Engineer: How does a small protein grip a surface that mixes greasy side chains, charged groups and the bare backbone of a strand edge? That is the problem posed by this MaoC family dehydratase N-terminal domain-containing protein from Theionarchaea archaeon.

The target sequence is: MGIFFEDIKIGEKHTSSGRTITETDIVSFAGLSGDYNPLHVDKEYAEKSLFNQRIAHGALTFAVMTGFWDQLGFLRETVIAFYGVDRMRFIRPVFIGDTIYLELEFTEKLDKGKNGLVAIQNTVFNQKHEEVMACRSLLLVKKKMQQV

The starting minibinder, of 84 residues, is: GKITREEMWMLLMALMDAFADAGGGDSDAFFSWEFDENGQLTLEAGKDDDEPLEATFNVDDVDSEEFARYMREFLEEFKEEFLN

The predicted pose of the binder on its target:
């Protein structure tokens, strides 16, 4: 059972377990998304790029981040809608073999009457404690006192 | 027909990914998107303190091809203004 709007404490932080990003993850995401940009899938091309090797899709990193939300258990059965992201930034590349983690913080609550809007600051970092992606996500969450 | 919610999410993920590819490694560049209760989608992209590029449109009135075109046009305008 996820967290209801009333139970969310501003300033509360949570950190996920790690997930190692593999070549299989990148190839599978390319197939799913249709993004076969050579930076992700062409080793020879990527070695000549500014990154010096293949990099994960930014959207793959975002998708893995949402998986960490589920791992942490906050959103099961209580999230109504995903309204958007604010100031998403791709700070550093994610390479094959990197392990990434999520730290999230509940930063804002807005009572919308029947439901509540919750802002979450998400920071994805790698095994060297370097930030790779950040965004502020906006979620509509059930209230305990919701009557039907 | 009109674009579905699933198609919109896939296209927004594709836009997010294309933004990451275009501005990758530039920690000063950012991208935002938000739906409101009236069916409006607002996109925002920028860099540093510069005035960001912003576009708003009603997603209830478009098909998937039109939506994809809007996403591509927004990305190209961002690239021209902030990444040249």
């Amino acid at each position: 059972m996820g967290i209801f709007f009333e139970d969310i404490k501003i300033g509360e932080k949570h950190t996920s377990s790690g997930r190692t990003i593999t070549e299989t993850d990148i190839v599978s995401f390319a197939g799913l998304s249709g993004d076969y940009n050579p930076l992700h899938v062409d080793k020879e091309y990527a070695e000549k790029s500014l990154f010096n090797q293949r990099i994960a899709h930014g959207a793959l990193t975002f998708a893995v981040m949402t998986g960490f939300w589920d791992q942490l258990g906050f959103l099961r059965e209580t999230v109504i809608a995903f309204y958007g992201v604010d100031r998403m930034r791709f700070i550093r590349p994610v390479f094959i073999g990197d392990t990434i983690y999520l730290e999230l913080e509940f930063t804002e609550k807005l009572d919308k009457g029947k439901n509540g809007l919750v802002a979450i600051q998400n920071t994805v970092f790698n095994q060297k404690h370097e930030e790779v992606m950040a965004c502020r996500s906006l979620l509509l969450v059930k209230k305990k006192m919701q009557q039907v | 027909g009109k674009i579905t919610r699933e198609e919109m999410w896939m296209l927004l993920m594709a836009l997010m990914d294309a933004f990451a590819d275009a501005g990758g490694g530039d920690s000063d560049a950012f991208f935002s998107w938000e739906f409101d209760e009236n069916g409006q989608l607002t996109l925002e992209a920028g860099k540093d303190d510069d005035e960001p590029l912003e576009a708003t449109f009603n997603v209830d009135d478009v098909d998937s091809e039109e939506f994809a075109r809007y996403m591509r046009e927004f990305l190209e305008e961002f690239k021209e203004e902030f990444l040249n």

Analyst: Every structure and binding effect here is predicted, not measured. The binder's first helix lies against the target's Ala59, Phe62, Phe82 and Phe90, while its first strand pairs with the target's backbone at Tyr83, Val85 and Met88. Each candidate is compared with the parent sequence, the best design so far.

Engineer: What's the predicted effect of E34M on binding?

Analyst: Positive. On the binder's first strand, Glu34 packs only against the target's Leu138. Met34 keeps that contact and adds Tyr83, Gly84 and Val85. A flexible, uncharged chain probably suits this largely nonpolar patch better than a carboxylate. E34M enters the parent sequence.

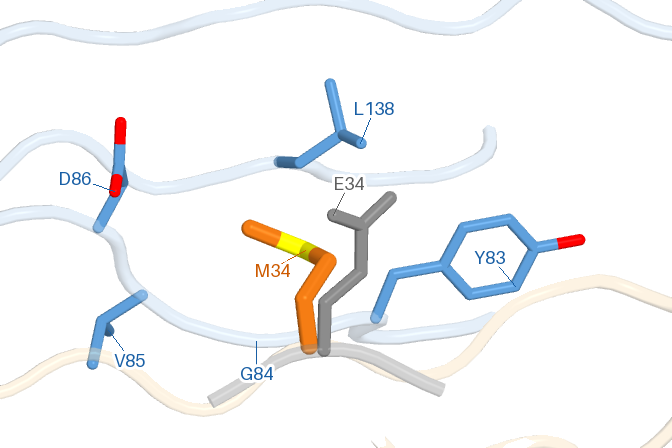
E34M beside the target's Tyr83, Gly84, Val85, Asp86 and Leu138, with the old side chain gray, the new one orange and target residues blue. These views use one predicted model apiece and draw its polar contacts as dashes; the text counts only contacts that most of the models share.

Engineer: True or false: G25F strengthens binding.

Analyst: True, predicted binding improves. The binder's loop residue Gly25 only grazes the target's Phe90 and Ile91. Phe25 packs against both, plus Phe51, Ile55, Arg92 and Pro93, so the ring plausibly buries hydrophobic surface that glycine leaves open. Elsewhere, the binder's Asp48 gains salt bridges to the target's Arg87 and Arg89, while its Met13 and Met16 lose some packing. G25F is carried forward.

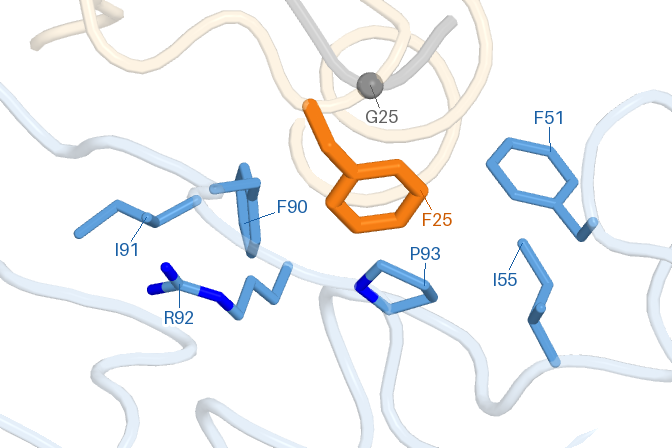
G25F among the target's Phe51, Ile55, Phe90, Ile91, Arg92 and Pro93.

Engineer: Is the M34L variant going to bind worse?

Analyst: No, about equally in the prediction. Leucine at this strand position misses the target's Tyr83 but keeps Gly84, Val85, Asp86 and Leu138. That suggests an aliphatic chain matters more than reaching Tyr83. Met34 stays.

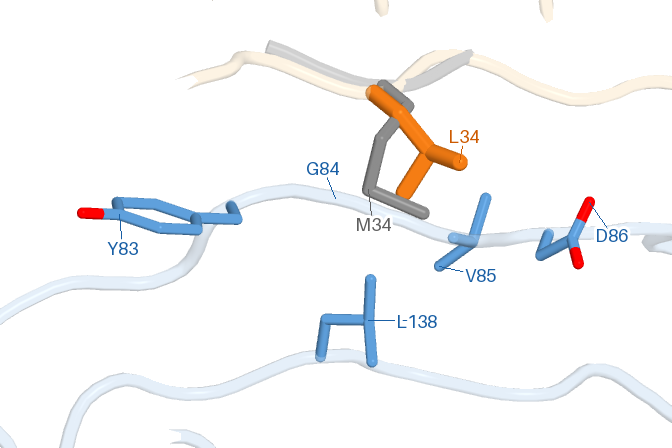
M34L beside the target's Tyr83, Gly84, Val85, Asp86 and Leu138.

Engineer: What is A29Q expected to do?

Analyst: Neutral. Ala29, on the binder's first strand, only brushes the target's Met88 and Arg89, and glutamine does the same. The longer polar chain apparently finds no partner, and Ala29 remains.

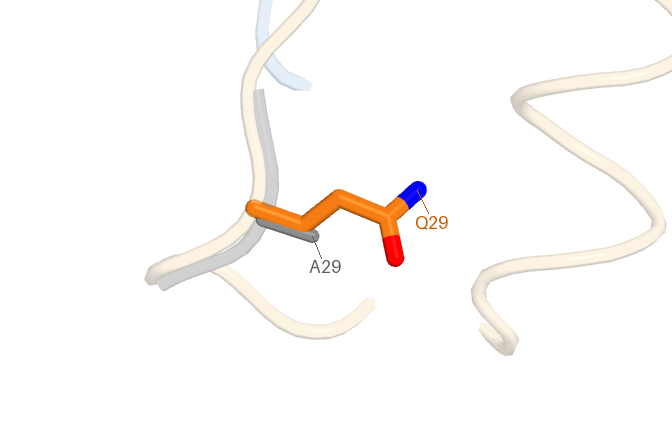
A29Q, with no target residue close enough to be drawn.

Engineer: True or false: M34F tightens binding.

Analyst: False; modelled binding gets weaker. Where methionine packs along the target's strand, Phe34 merely skims Tyr83, Gly84 and Val85 and loses Asp86 and Leu138. The binder's Asp28 and Phe30 also let go of the target's Arg89, and its Asp48 of Arg87. A rigid ring seems to fit poorly where methionine and leucine settle in. Met34 is kept.

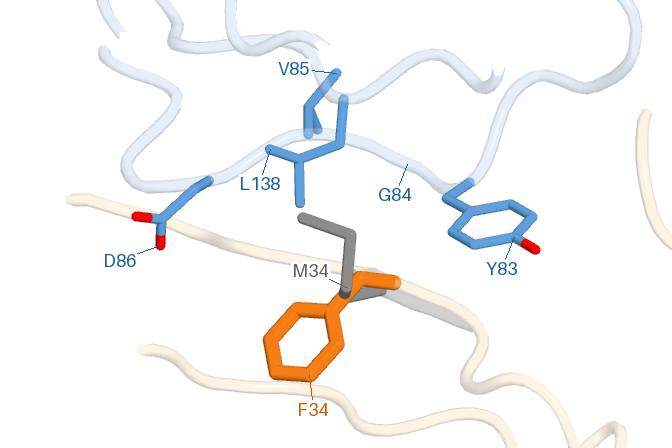
M34F beside the target's Tyr83, Gly84, Val85, Asp86 and Leu138.

Engineer: Will the S32N variant bind worse?

Analyst: Yes, it is predicted to. Ser32, in the binder's paired strand, hydrogen-bonds to the target's Asp86 and to the backbone of Arg87. Asn32 keeps the backbone bond and still touches Asp86, but no longer bonds to it. The binder's Asp28 and Phe30 lose the target's Arg89 too. The short hydroxyl probably has a geometry the amide cannot match, and Ser32 stays.

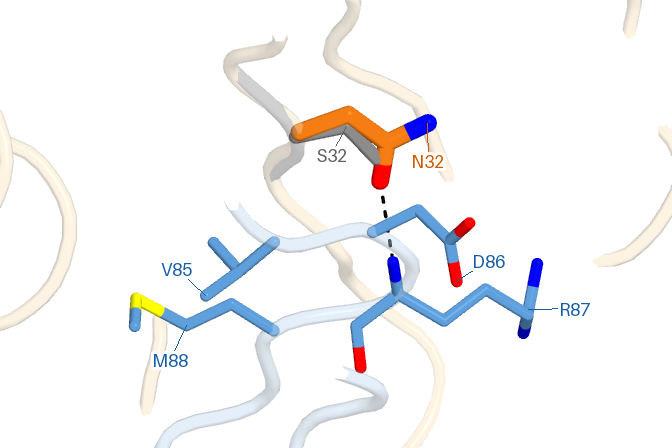
S32N near the target's Val85, Asp86, Arg87 and Met88.

Engineer: A verdict on the computed effect of M10S?

Analyst: Neutral. Met10, on the binder's first helix, has only glancing contact with the target's Leu32 and Ser33, and serine has no steady contact. There appears to be little to lose. The parent sequence keeps Met10.

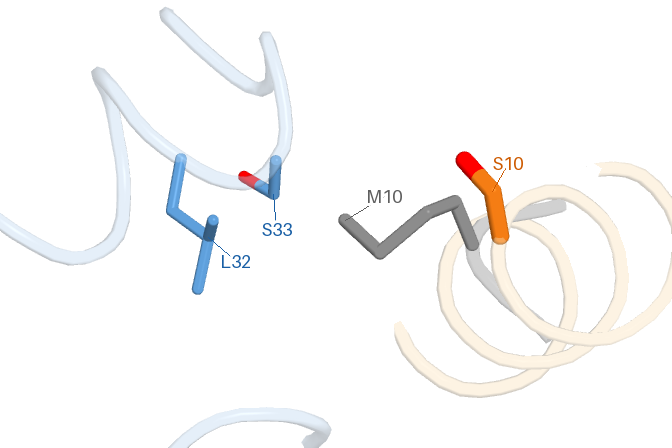
M10S near the target's Leu32 and Ser33.

Engineer: True or false: W33N+E44Y strengthens binding.

Analyst: False; predicted binding is far weaker, with no reliable placement of the binder. In the parent sequence, Trp33 on the first strand packs against the target's Phe82, Gly84 and Val85 and pairs with the Val85 backbone. Glu44, on the binder's second strand, sits near the like charge of the target's Asp86. Losing the large indole is a plausible cause, but the edits come together, so neither can be singled out. Both are dropped.

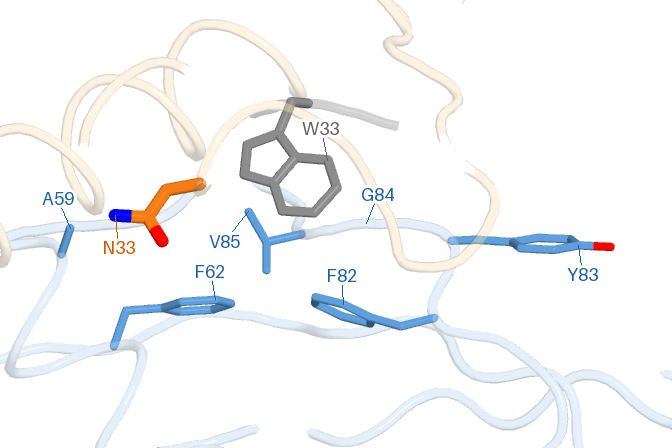
W33N, with the variant laid onto the earlier design's pose, near the target's Phe62, Phe82, Gly84 and Val85.

Engineer: Is the S27P+F31L variant going to bind worse?

Analyst: No, better, by prediction. In the binder's loop, Pro27 keeps serine's backbone hydrogen bond to the target's Arg89 and its packing on Ile91. On the strand, Leu31 keeps phenylalanine's backbone pairing with the target's Met88. These unchanged contacts don't explain the gain. Proline may stiffen the loop, but neither edit can take the credit alone. Both join the parent sequence.

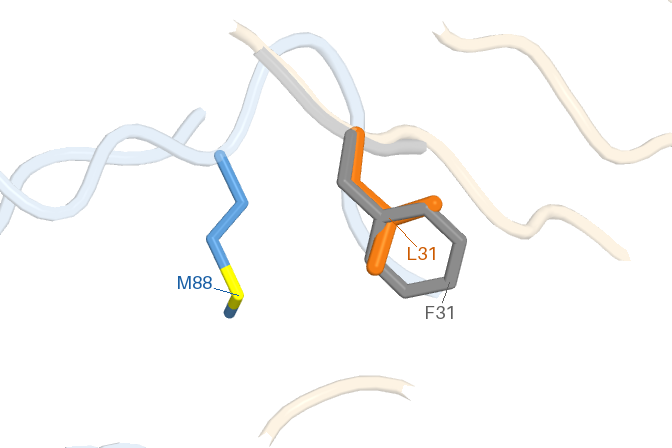
F31L beside the target's Met88.

Engineer: What's the predicted effect of F30W?

Analyst: Neutral. The binder's strand residue Phe30 lies against the target's Arg87 and Arg89, as aromatic rings often do with arginines. Trp30 holds only Arg87. The binder also loses the links from its Asp28, Met34 and Asp48 to the target's Arg89, Asp86 and Arg87, respectively, so those look individually dispensable. Phe30 stays.

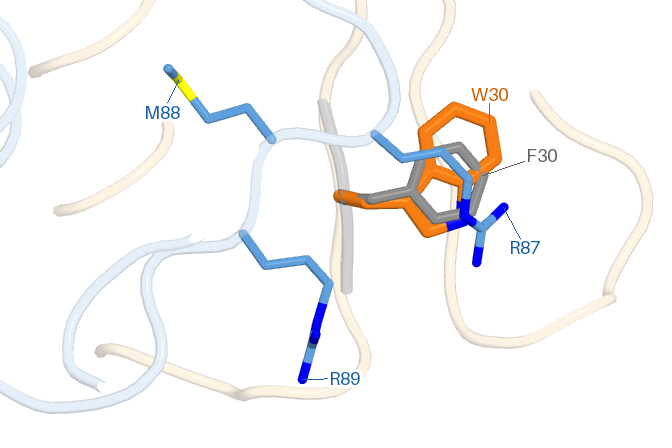
F30W beside the target's Arg87, Met88 and Arg89.

Engineer: True or false: D17N+F30W improves binding.

Analyst: False; computed binding is essentially unchanged. The binder's helix residue Asp17 packs on the target's His57 and Ala59 and hydrogen-bonds to the backbone of Gly58 and Ala59, close to the negative Asp35. Asn17 keeps those contacts without the like charge, and Trp30 here touches both arginines. Since F30W alone is also neutral, removing that charge seems to buy little. Neither edit is kept.

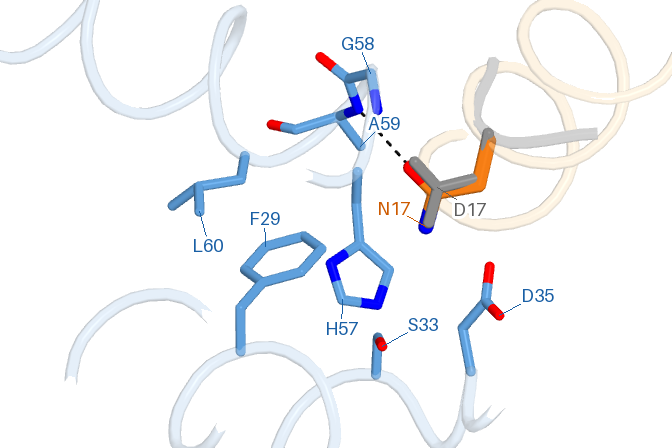
D17N near the target's Asp35, His57, Gly58 and Ala59.

Engineer: Does the M10L variant bind worse?

Analyst: Yes, far worse in the model. Leu10 gives up methionine's faint contact with the target's Leu32 and Ser33, while the binder's Asp17 stops packing on the target's Ala59, and its Met34 on Asp86. Serine also lacks steady contact at this helix position yet is tolerated, so the contacts don't account for so large a drop. Met10 remains.

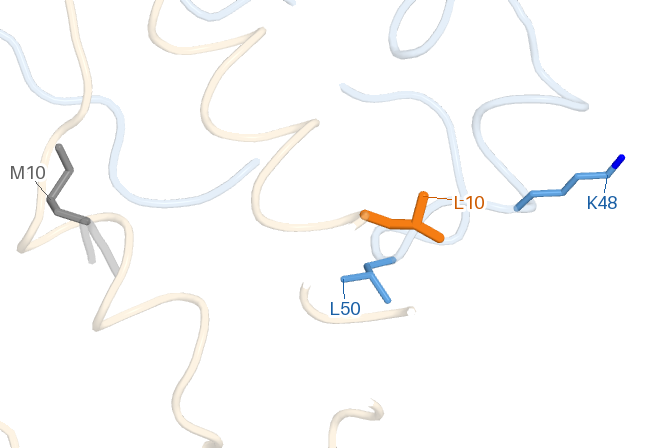
M10L, with the old binder laid onto the new pose, near the target's Lys48 and Leu50.

Engineer: How is D21I predicted to affect binding?

Analyst: Negative, and strongly so: no dependable binding arrangement emerges. Asp21, on the binder's first helix, hydrogen-bonds to the target's His40 despite the nearby like charge of Asp35. Isoleucine cannot make that bond, and its branched, greasy bulk may suit this polar spot badly. Asp21 stays.

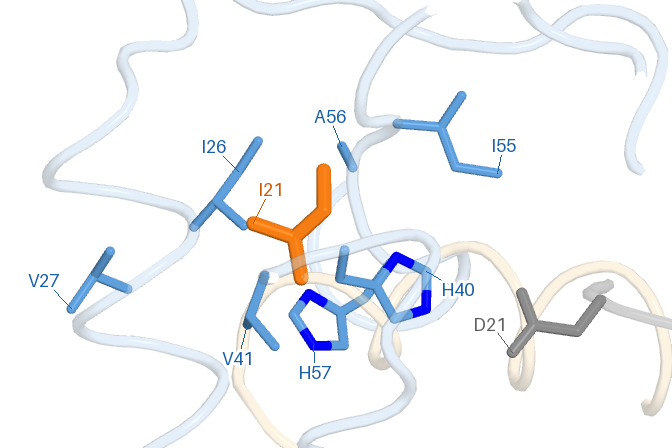
D21I, with the variant laid onto the earlier design's pose, near the target's His40, Ile55, Ala56 and His57.

Engineer: True or false: F25Y strengthens binding.

Analyst: False; the prediction hardly moves. In the binder's loop, Tyr25 packs on the same target residues as phenylalanine: Phe51, Ile55 and Phe90 through Pro93. A few binder contacts with the target's Arg89 and Asp86 lapse. The ring seems to do the work, with no benefit from the hydroxyl, and Phe25 is retained.

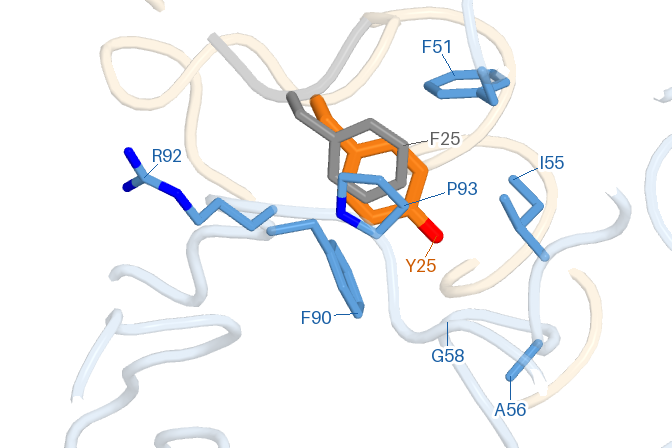
F25Y among the target's Phe51, Ile55, Phe90, Arg92 and Pro93.

Engineer: Is the S32D variant going to bind worse?

Analyst: Yes, far worse by prediction, and the binder's position becomes uncertain. Ser32 bonds from the binder's strand to the target's Asp86 and the Arg87 backbone. Aspartate would replace that hydrogen-bond donor with a negative charge facing another. Repulsion could explain why it fares worse than asparagine. Ser32 is kept.

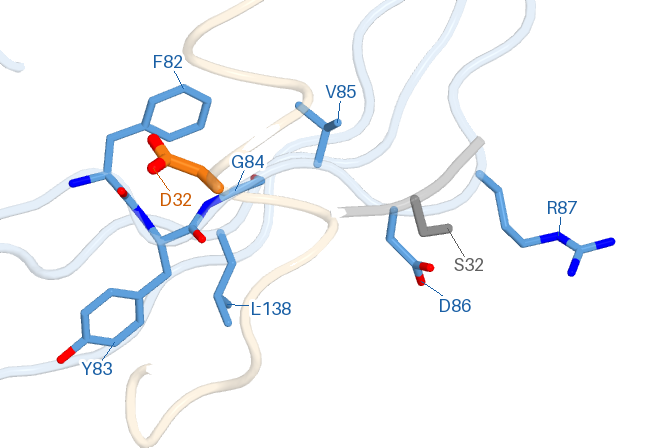
S32D, with the variant laid onto the earlier design's pose, near the target's Val85, Asp86 and Arg87.

Engineer: And the expected effect of D21L?

Analyst: Negative, by a wide margin, again without a trustworthy complex. Leucine generally suits a helix better than isoleucine, yet it too cannot replace Asp21's bond to the target's His40. The shared trouble is probably hydrophobic bulk in a polar spot. Asp21 remains.

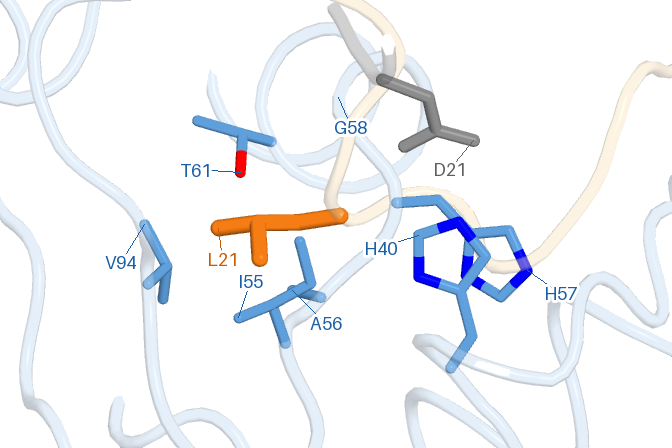
D21L, with the variant laid onto the earlier design's pose, near the target's His40, Ile55, His57 and Gly58.

Engineer: True or false: A20M+F30W strengthens binding.

Analyst: False; modelled binding is about the same. On the binder's helix, Ala20 packs on the target's Phe90, and Met20 adds His57 and Gly58. Trp30 keeps both arginines, but the binder's Asp21 loses its bond to the target's His40. Gains and losses may cancel, which suggests that this bond alone doesn't explain the drops at position 21. Neither edit is adopted.

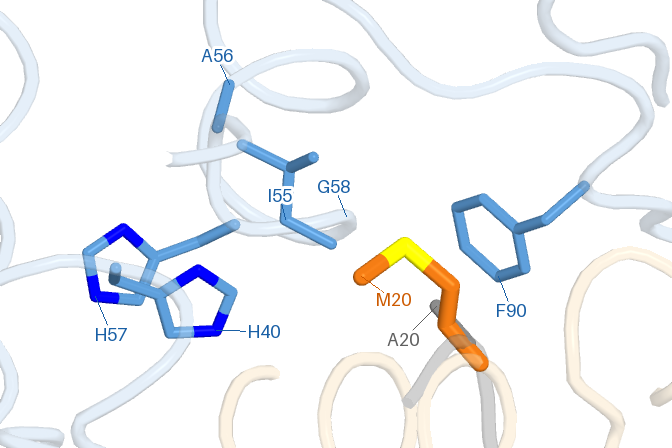
A20M near the target's His40, His57, Gly58 and Phe90.

Engineer: Will the P27F variant bind worse?

Analyst: Yes, the prediction is far worse, with no convincing docked position. The binder's Pro27 packs on the target's Ile91 and makes a backbone bond to Arg89, as serine does. A large ring may crowd a loop position that accommodates both smaller residues. Pro27 stays.

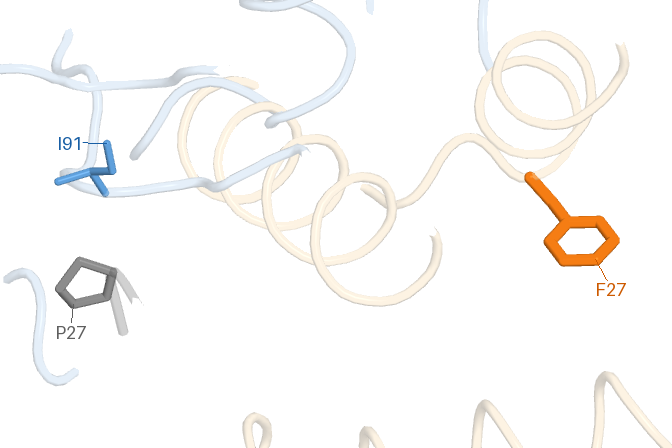
P27F, with the variant laid onto the earlier design's pose, beside the target's Ile91.

Engineer: Which design stands best overall?

Analyst: The one carrying G25F+S27P+F31L+E34M. Its interface is confidently modelled, and it is predicted to bind far better than the start.

Its sequence is: GKITREEMWMLLMALMDAFADAGGFDPDAFLSWMFDENGQLTLEAGKDDDEPLEATFNVDDVDSEEFARYMREFLEEFKEEFLN

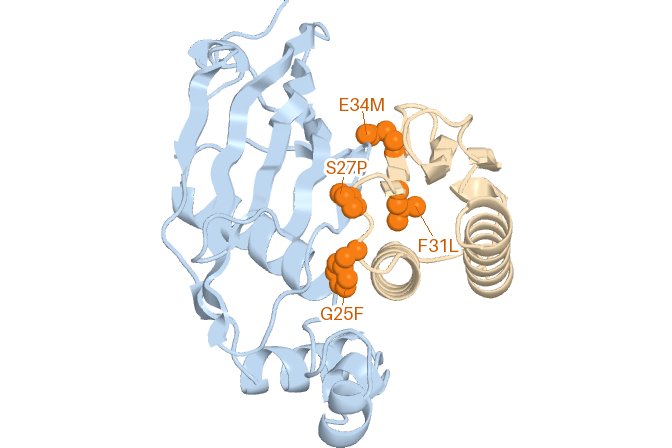
The whole final complex, with the target pale blue, the binder pale orange and side chains that differ from the start as orange spheres.

Engineer: So what does this target want from a binder?

Analyst: The predictions favor a binder strand paired with the target's backbone at Tyr83, Val85 and Met88, with hydrophobic packing around it. On the binder, that means an aromatic ring at 25 for the target's Phe51, Ile55 and Phe90 patch, and methionine or leucine at 34 against its Leu138. Trp33 is worth preserving against the target's Phe82, though its role is not isolated, and Pro27 and Leu31 are favored as a pair.

The favored polar contacts are the binder's Ser32 facing the target's Asp86, its Asp21 by His40, and aspartate or asparagine at 17 against the Gly58 and Ala59 backbone. The predictions argue against branched hydrophobes at binder position 21, asparagine and especially aspartate at 32, phenylalanine at 27 or 34 and, for unclear reasons, leucine at 10.